# Problems in Binder Design: A Monothiol Glutaredoxin

The target is a monothiol glutaredoxin of the Grx4 family from Euryarchaeota archaeon; the sequence shown may be one domain of it.

Target sequence: MTEFNWTPDELQAIVDEHLIVLFMKGTPEAPQCGFSNRAAQVLNQLAHPYASVNILTDRIAIPSVCQWSDFPTMPQVFVGGELIGGSDIALEMLQSGELKSMVSEARESRGMPGDWTQES

Starting binder sequence: QKRYDVPLTPAEQLLVFDELSDEVERDLRARGVYDPTEKEVAREALRRFDRLYPKSELEKFIRKNPRYFQ

Structures and outcomes alike are computed, not measured: the effect of each sequence change is read from how confidently a structure prediction model places the two chains against each other.

## A11V and F61L

Problem. The parent is the starting binder. Two mutations are made together. A11, on helix 1, rests against the target's P63 and becomes valine. F61, on helix 3, covers the target's D70, F71 and P72 and becomes leucine. What is the expected affinity change for the A11V, F61L variant?

Solution. A decrease, by the model's prediction. V11 still rests against P63, but L61 makes only slight contact with D70 and no longer covers F71 or P72. A likely reason is the loss of a broad aromatic surface at position 61, although the two mutations were not tested apart. The parent stays the starting binder.

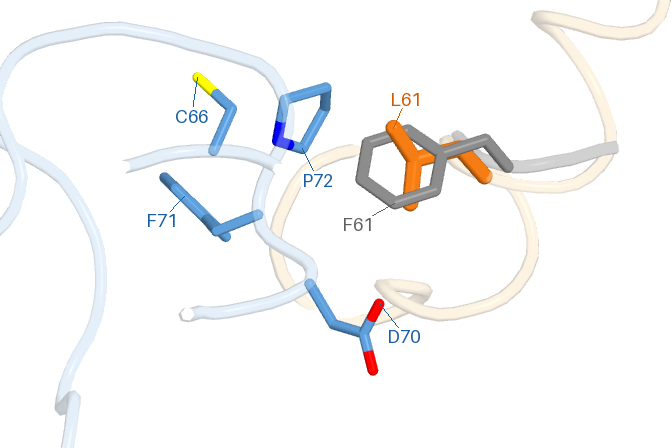
Close-up of F61L, with the old side chain in gray, the new one in orange and target residues C66, D70, F71 and P72 in blue. Only one of the repeated predictions is pictured each time, with dashes for its possible hydrogen bonds; the text follows the consensus of the predictions, so the two can differ.

## D18I

Problem. D18 sits on helix 1 of the binder, where it forms a salt bridge with the target's K25 and also touches I62. The mutation replaces this acid with isoleucine, a nonpolar side chain. Relative to the parent, is the D18I variant predicted to be a tighter or a looser binder of the target?

Solution. Looser, and by a wide margin in the prediction. I18 keeps the contact with I62 and adds one with T73, but the salt bridge is gone. Isoleucine has no charge to offer a lysine, so the lost pairing probably outweighs the extra nonpolar contact. The parent is unchanged.

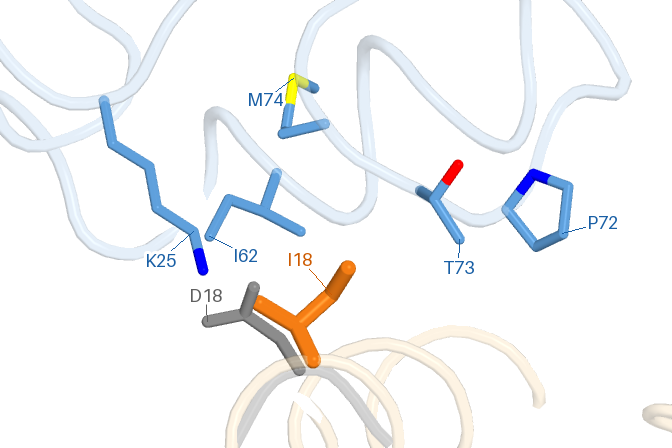
Close-up of D18I, with target residues K25, I62, P72, T73 and M74.

## L15M

Problem. L15, on helix 1 of the binder, lies against the target's P63. Methionine is also nonpolar and of similar size, but more flexible. Is the L15M variant a predicted improvement over the parent for binding the target?

Solution. No, it is predicted to be on par. M15 makes the same contact with P63 that L15 did. One nonpolar side chain has replaced another of similar bulk, which probably explains why so little changes. The parent remains the starting binder.

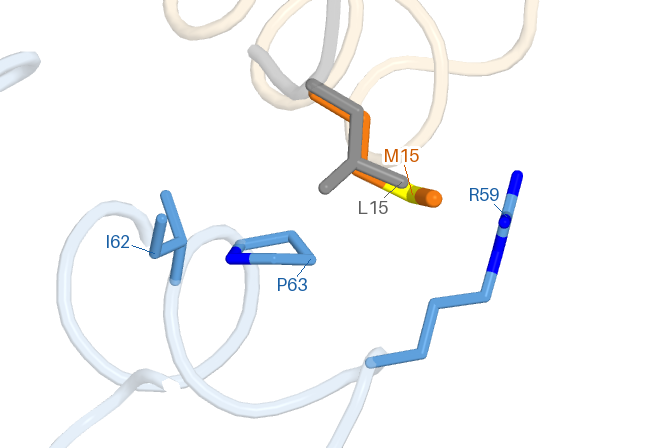
Close-up of L15M, with target residues R59, I62 and P63.

## Q13L and K64L

Problem. Two polar binder residues become leucine together. Q13, on helix 1, has no steady contact with the target. K64, on helix 3, forms a salt bridge with the target's D70. What is the expected affinity change for the Q13L, K64L variant?

Solution. An increase, by the model's prediction, so both mutations are carried forward. The contacts do not explain it. L13 still has no steady contact with the target, and L64 only grazes D70. Nearby, the binder's N65 now rests against P72, while F61 loses D70 and P72 and I62 loses P72. The gain belongs to the pair, since neither mutation was tried alone.

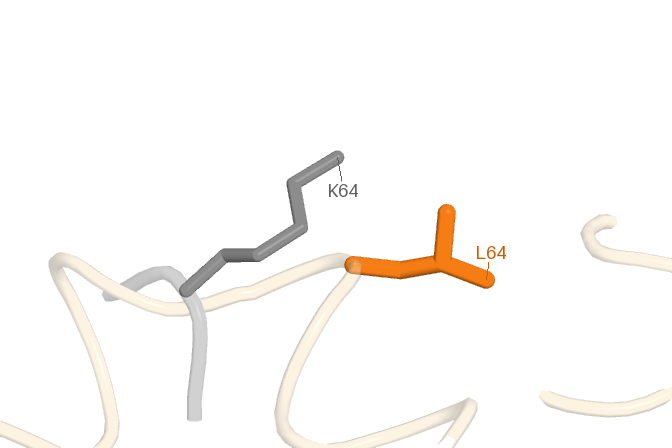
Close-up of K64L, with the old binder laid onto the new pose and no target residue close enough to be drawn.

## E25L and T37N

Problem. The parent now carries Q13L and K64L. In it, the side chain of E25, on helix 1, hydrogen-bonds to the backbone of the target's G34 and lies against F35. T37, in a loop, lightly touches F35, R38 and D88. E25 becomes leucine and T37 becomes asparagine. Relative to the parent, is the E25L, T37N variant predicted to be tighter or looser?

Solution. Looser, according to the prediction. L25 still covers F35 but cannot make the hydrogen bond to G34, and N37 keeps light contact with F35 and D88 but not R38. Which of these matters is unclear, because the mutations came together. The parent stays as it was.

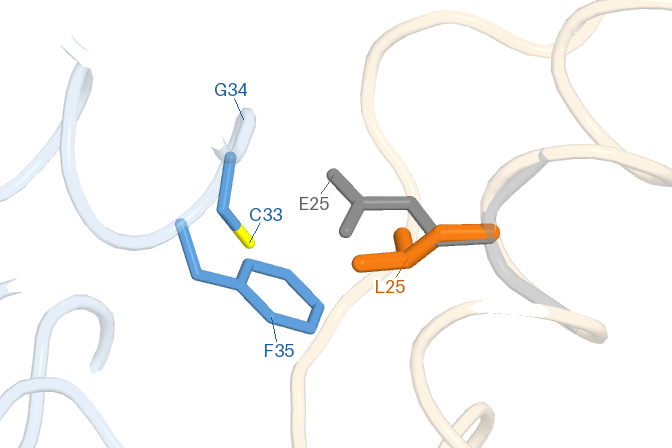
Close-up of E25L, with target residues C33, G34 and F35.

## E38S

Problem. E38, on helix 2 of the binder, touches the target's F35, G86, S87 and D88. Its side chain hydrogen-bonds to the backbone of S87 and D88 and to the side chain of S87, and its own backbone hydrogen-bonds to D88. It also places a negative charge near that of D88. Serine is smaller and uncharged. Is the E38S variant a predicted improvement over the parent?

Solution. No, it is a large step backward in the prediction. The model no longer settles on a reliable placement of the binder, so there are no new contacts to trust. Serine is probably too short to replace what glutamate does here, whatever relief comes from removing the like charge. The parent is kept.

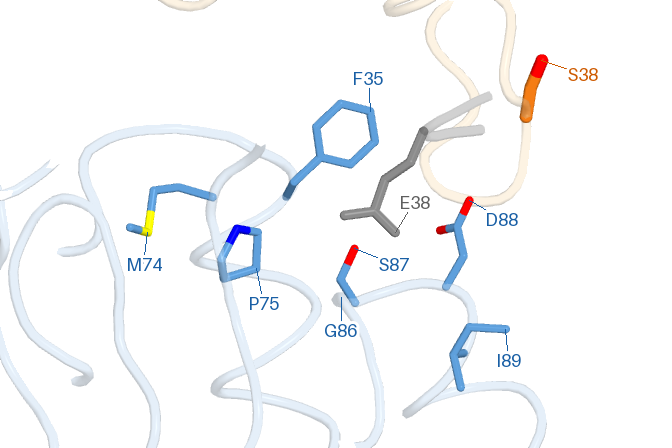
Close-up of E38S, with the variant laid onto the earlier design's pose and target residues F35, M74, P75, G86, S87, D88 and I89.

## N65Y

Problem. N65 lies in the loop after helix 3, and in the parent it rests against the target's P72. The mutation gives it a large aromatic side chain. What is the expected affinity change for the N65Y variant?

Solution. An increase, by the model's prediction, and N65Y joins Q13L and K64L in the parent. Y65 now covers D70, F71 and P72, and the binder's F69 also comes to rest against P72. This mutation was made alone, so the gain is its own. The larger aromatic surface is a likely reason, since it can cover more of F71 and P72 than asparagine does.

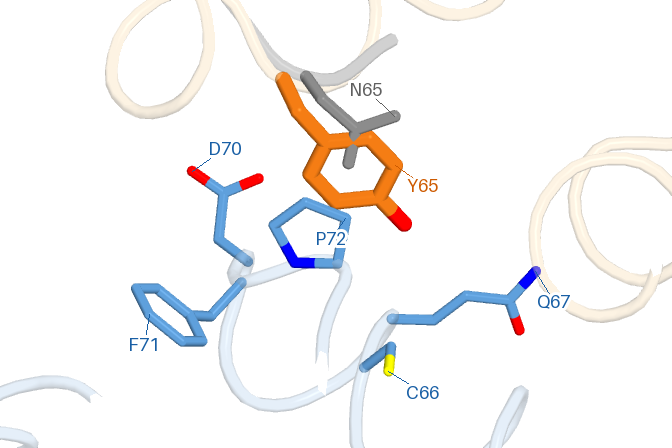
Close-up of N65Y, with target residues C66, Q67, D70, F71 and P72.

## E25A

Problem. The parent now carries Q13L, K64L and N65Y. E25, on helix 1, still hydrogen-bonds through its side chain to the backbone of the target's G34 and lies against F35. Alanine cuts that side chain down to a methyl group. Relative to the parent, is the E25A variant predicted to be tighter or looser?

Solution. Neither; the predicted affinity matches the parent's. A25 has no steady contact with the target, yet nothing measurable is lost in the model. The glutamate's contacts with G34 and F35 therefore seem to contribute little. The parent is unchanged.

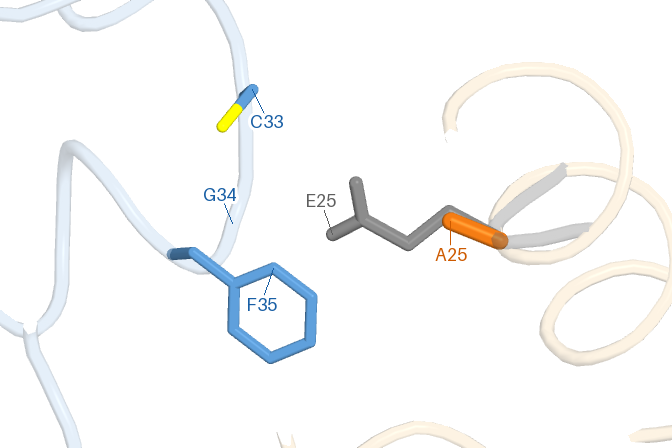
Close-up of E25A, with target residues C33, G34 and F35.

## E38K

Problem. In the parent, E38 still holds S87 and D88 through its hydrogen bonds and touches F35 and G86, with its negative charge close to that of D88. Lysine reverses the charge, which on paper should suit an aspartate. Is the E38K variant a predicted improvement over the parent?

Solution. No, it is a step backward in the prediction. K38 touches F35, T73 and D88, and the backbone hydrogen bond to D88 survives, but the side chain's hydrogen bonds to S87 and D88 are gone. Losing them probably costs more than the friendlier charge returns. The parent stays.

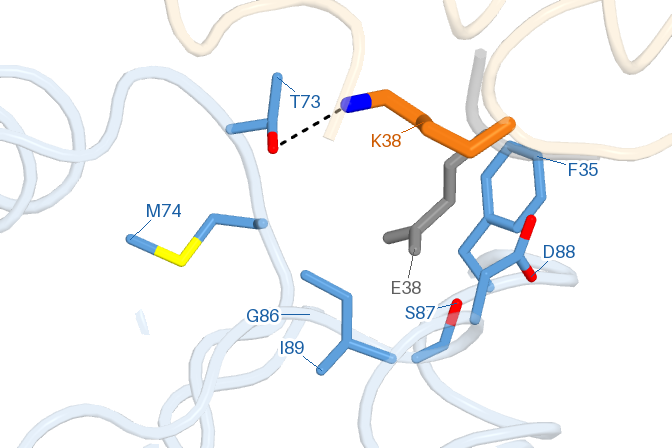
Close-up of E38K, with target residues F35, T73, M74, G86, S87, D88 and I89.

## E25S and E38F

Problem. Two glutamates change together. E25 bonds to the backbone of the target's G34 and lies against F35; it becomes serine. E38, with its hydrogen bonds to S87 and D88, becomes phenylalanine. What is the expected affinity change for the E25S, E38F variant?

Solution. A large decrease, by the model's prediction. S25 only skims F35. F38 lies against F35 and T73 and keeps the backbone hydrogen bond to D88, but its side chain cannot hydrogen-bond to S87 or D88. That loss is a plausible cause, though the pair was not separated. The parent is kept.

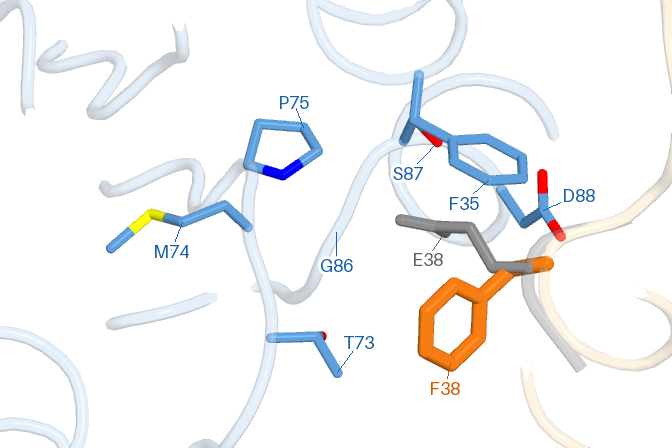
Close-up of E38F, with target residues F35, T73, M74, P75, G86, S87 and D88.

## A11L and L14R

Problem. Both mutations fall on helix 1 of the binder. A11, which touches the target's P63, becomes leucine. L14, which lies against P63, C66, Q67 and P72, becomes arginine. Relative to the parent, is the A11L, L14R variant predicted to be tighter or looser?

Solution. Looser, according to the prediction. L11 still meets P63, and R14 keeps P63 and Q67 but loses C66 and P72. Y65 gains contact with C66, including a hydrogen bond to its backbone, while F17 loses T73. A charged side chain is probably a poor substitute in this largely nonpolar spot, but A11L may share the blame. The parent does not change.

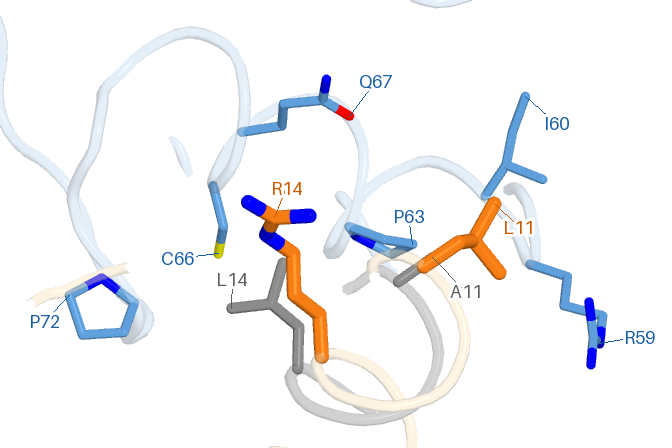
Close-up of L14R and A11L, with target residues R59, I60, P63, C66, Q67 and P72.

## E38H and Y68L

Problem. E38, on helix 2, hydrogen-bonds to the target's S87 and D88 and becomes histidine. Y68, in the loop near the binder's C-terminus, covers F71, P72 and T73 and becomes leucine. Is the E38H, Y68L variant a predicted improvement over the parent?

Solution. No, the prediction puts it a long way behind. H38 touches T73 and D88 and keeps only the backbone hydrogen bond to D88. L68 retains P72 alone, and nearby Y65 loses F71 while F69 loses P72. Lost hydrogen bonds and lost aromatic surface may both contribute; the test cannot divide them. The parent stays.

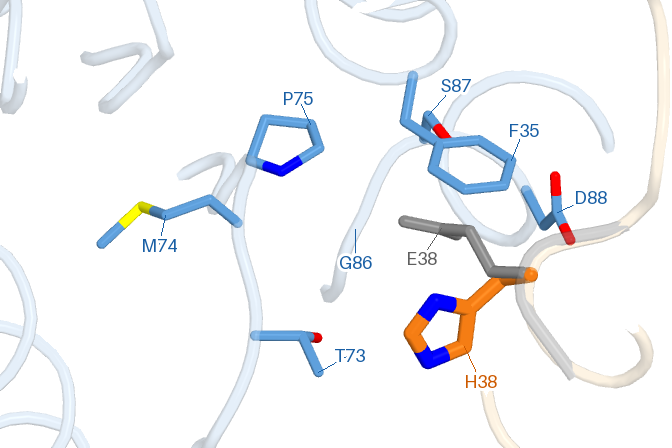
Close-up of E38H, with target residues F35, T73, M74, P75, G86, S87 and D88.

## T37S

Problem. T37, in the loop before helix 2, makes only light contact with the target's F35, R38 and D88. Serine keeps the hydroxyl and drops a methyl group. What is the expected affinity change for the T37S variant?

Solution. None to speak of, by the model's prediction. S37 grazes the same three residues. The change is small and the contact was slight to begin with, which likely accounts for the result. The parent is unchanged.

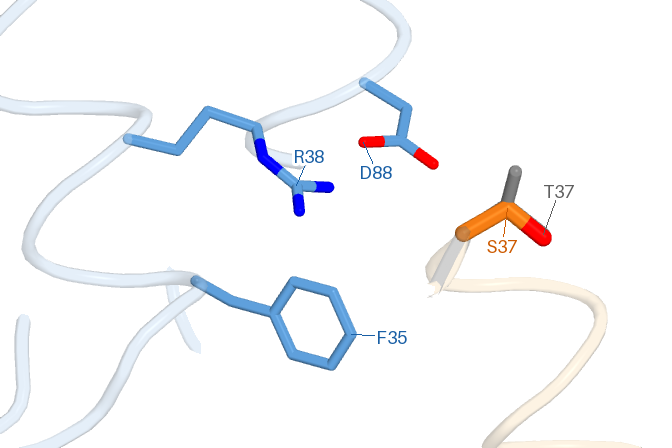
Close-up of T37S, with target residues F35, R38 and D88.

## E25N

Problem. E25 returns, with its side-chain hydrogen bond to the backbone of the target's G34 and its contact with F35. Asparagine is shorter and neutral, but still polar. Relative to the parent, is the E25N variant predicted to be tighter or looser?

Solution. Neither; the predicted affinity is level with the parent's. N25 only brushes F35, and the bond to G34 is gone. Elsewhere the binder's R67 forms a salt bridge with D70. As alanine at this position also matches the parent, the glutamate's contacts again look dispensable. The parent is kept.

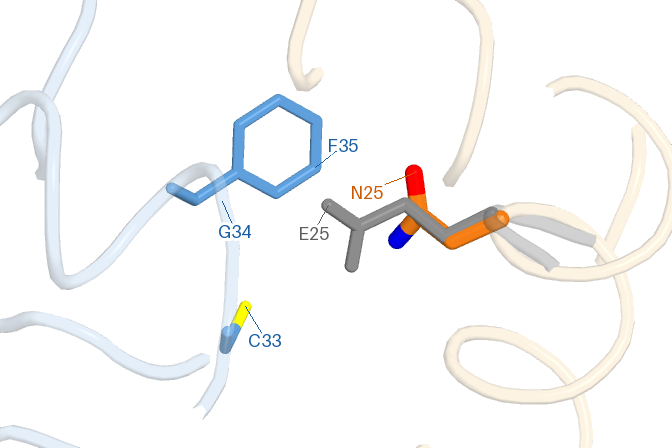
Close-up of E25N, with target residues C33, G34 and F35.

## A11S and T37R

Problem. A11, on helix 1, touches the target's P63 and becomes serine. T37, in its loop, lightly touches F35, R38 and D88 and becomes arginine. Is the A11S, T37R variant a predicted improvement over the parent?

Solution. No, it is predicted to be on par. S11 keeps P63 and gains a hydrogen bond to Q67. R37 grazes F35 and D88 but not R38, and the binder's P36 now touches F35. The added hydrogen bond brings no visible benefit, though one mutation could be masking the other. The parent remains.

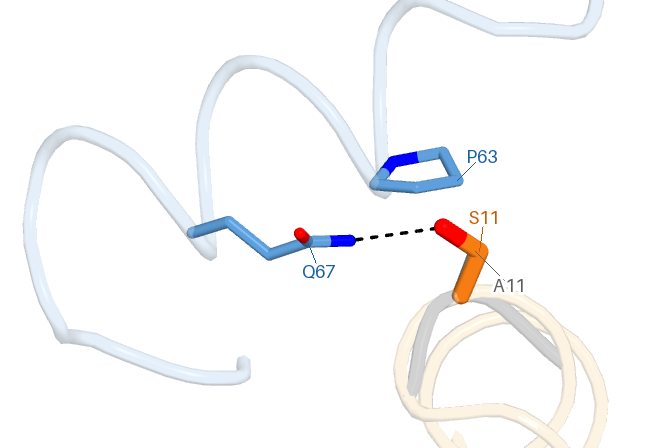
Close-up of A11S, with target residues P63 and Q67.

## P36L and E38K

Problem. P36, in the loop before helix 2, hydrogen-bonds through its backbone to the target's R38 and becomes leucine. E38, bonded to S87 and D88, becomes lysine, as in an earlier problem. What is the expected affinity change for the P36L, E38K variant?

Solution. A large decrease, by the model's prediction. L36 keeps the backbone hydrogen bond to R38. K38 touches F35 and T73, bonds to the backbone of M74 and keeps its own backbone bond to D88, but loses S87. R67 gains P72 and a hydrogen bond to the backbone of D70, while Y65 loses D70 and F71 and F17 loses T73. E38K alone is predicted to do less harm, so P36L probably adds to the cost. The parent stays.

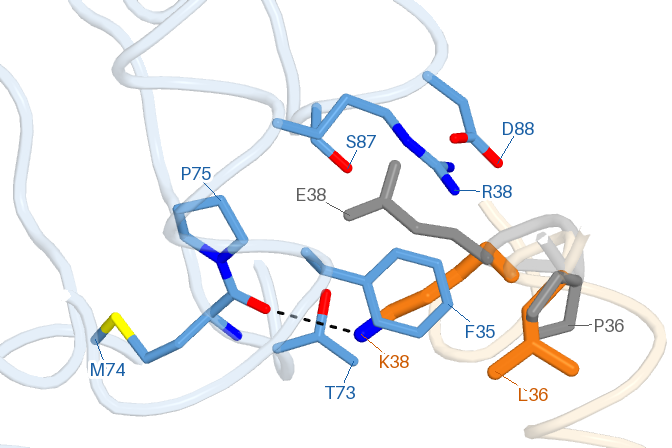
Close-up of E38K and P36L, with target residues F35, R38, T73, M74, P75, S87 and D88.

## L15M in the current parent

Problem. L15M is tried again, now beside Q13L, K64L and N65Y. L15 still lies against the target's P63. Relative to the parent, is the L15M variant predicted to be tighter or looser?

Solution. Neither; the predicted affinity is the same. M15 touches P63 and also I62. As in the starting binder, exchanging one nonpolar side chain for another of similar size appears to be neutral. The parent is unchanged.

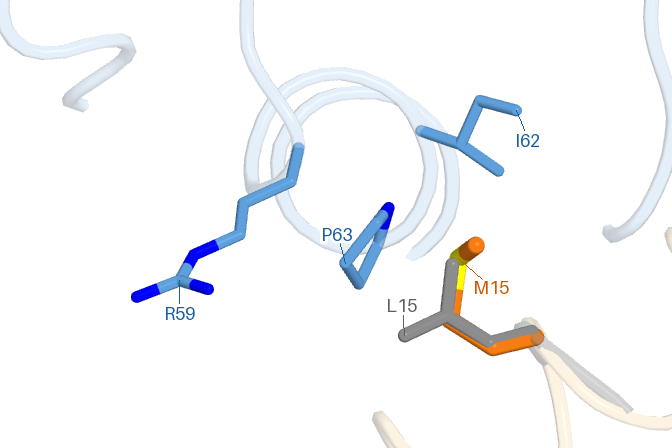
Close-up of L15M, with target residues R59, I62 and P63.

## The best design

The best design is the starting binder with Q13L, K64L and N65Y. It is predicted to bind far better than the start, and the model places it confidently.

Final binder sequence: QKRYDVPLTPAELLLVFDELSDEVERDLRARGVYDPTEKEVAREALRRFDRLYPKSELEKFIRLYPRYFQ

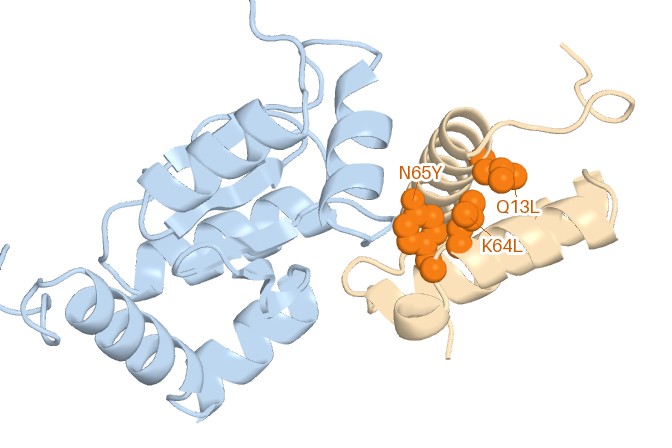
The whole final complex, with the target in pale blue, the binder in pale orange and the side chains that differ from the start as orange spheres.

## What this target wants from a binder

The predictions favor a glutamate at position 38, facing the target's S87 and D88. Serine and lysine each lose ground there on their own, and phenylalanine and histidine do so in company with other mutations. Lysine's result warns against choosing a residue only to complement the charge of D88.

Around D70, F71 and P72, the predictions favor broad aromatic side chains. N65Y shows this most clearly; the losses with F61L and Y68L agree, but each came with a second mutation. Facing K25, they favor an acid at position 18, and isoleucine is best avoided. D22 pairs with the same lysine but was never varied.

Along P63, C66 and Q67, nonpolar side chains suit helix 1. Position 15 accepts leucine or methionine, while arginine at position 14 looks unwise, with the caveat that A11L accompanied it. Positions 25 and 37 are more forgiving: alanine or asparagine at 25 and serine at 37 change little, so they offer little to gain. The benefit of Q13L with K64L is real in the model but unexplained by contacts, a reminder that a useful mutation need not touch the target.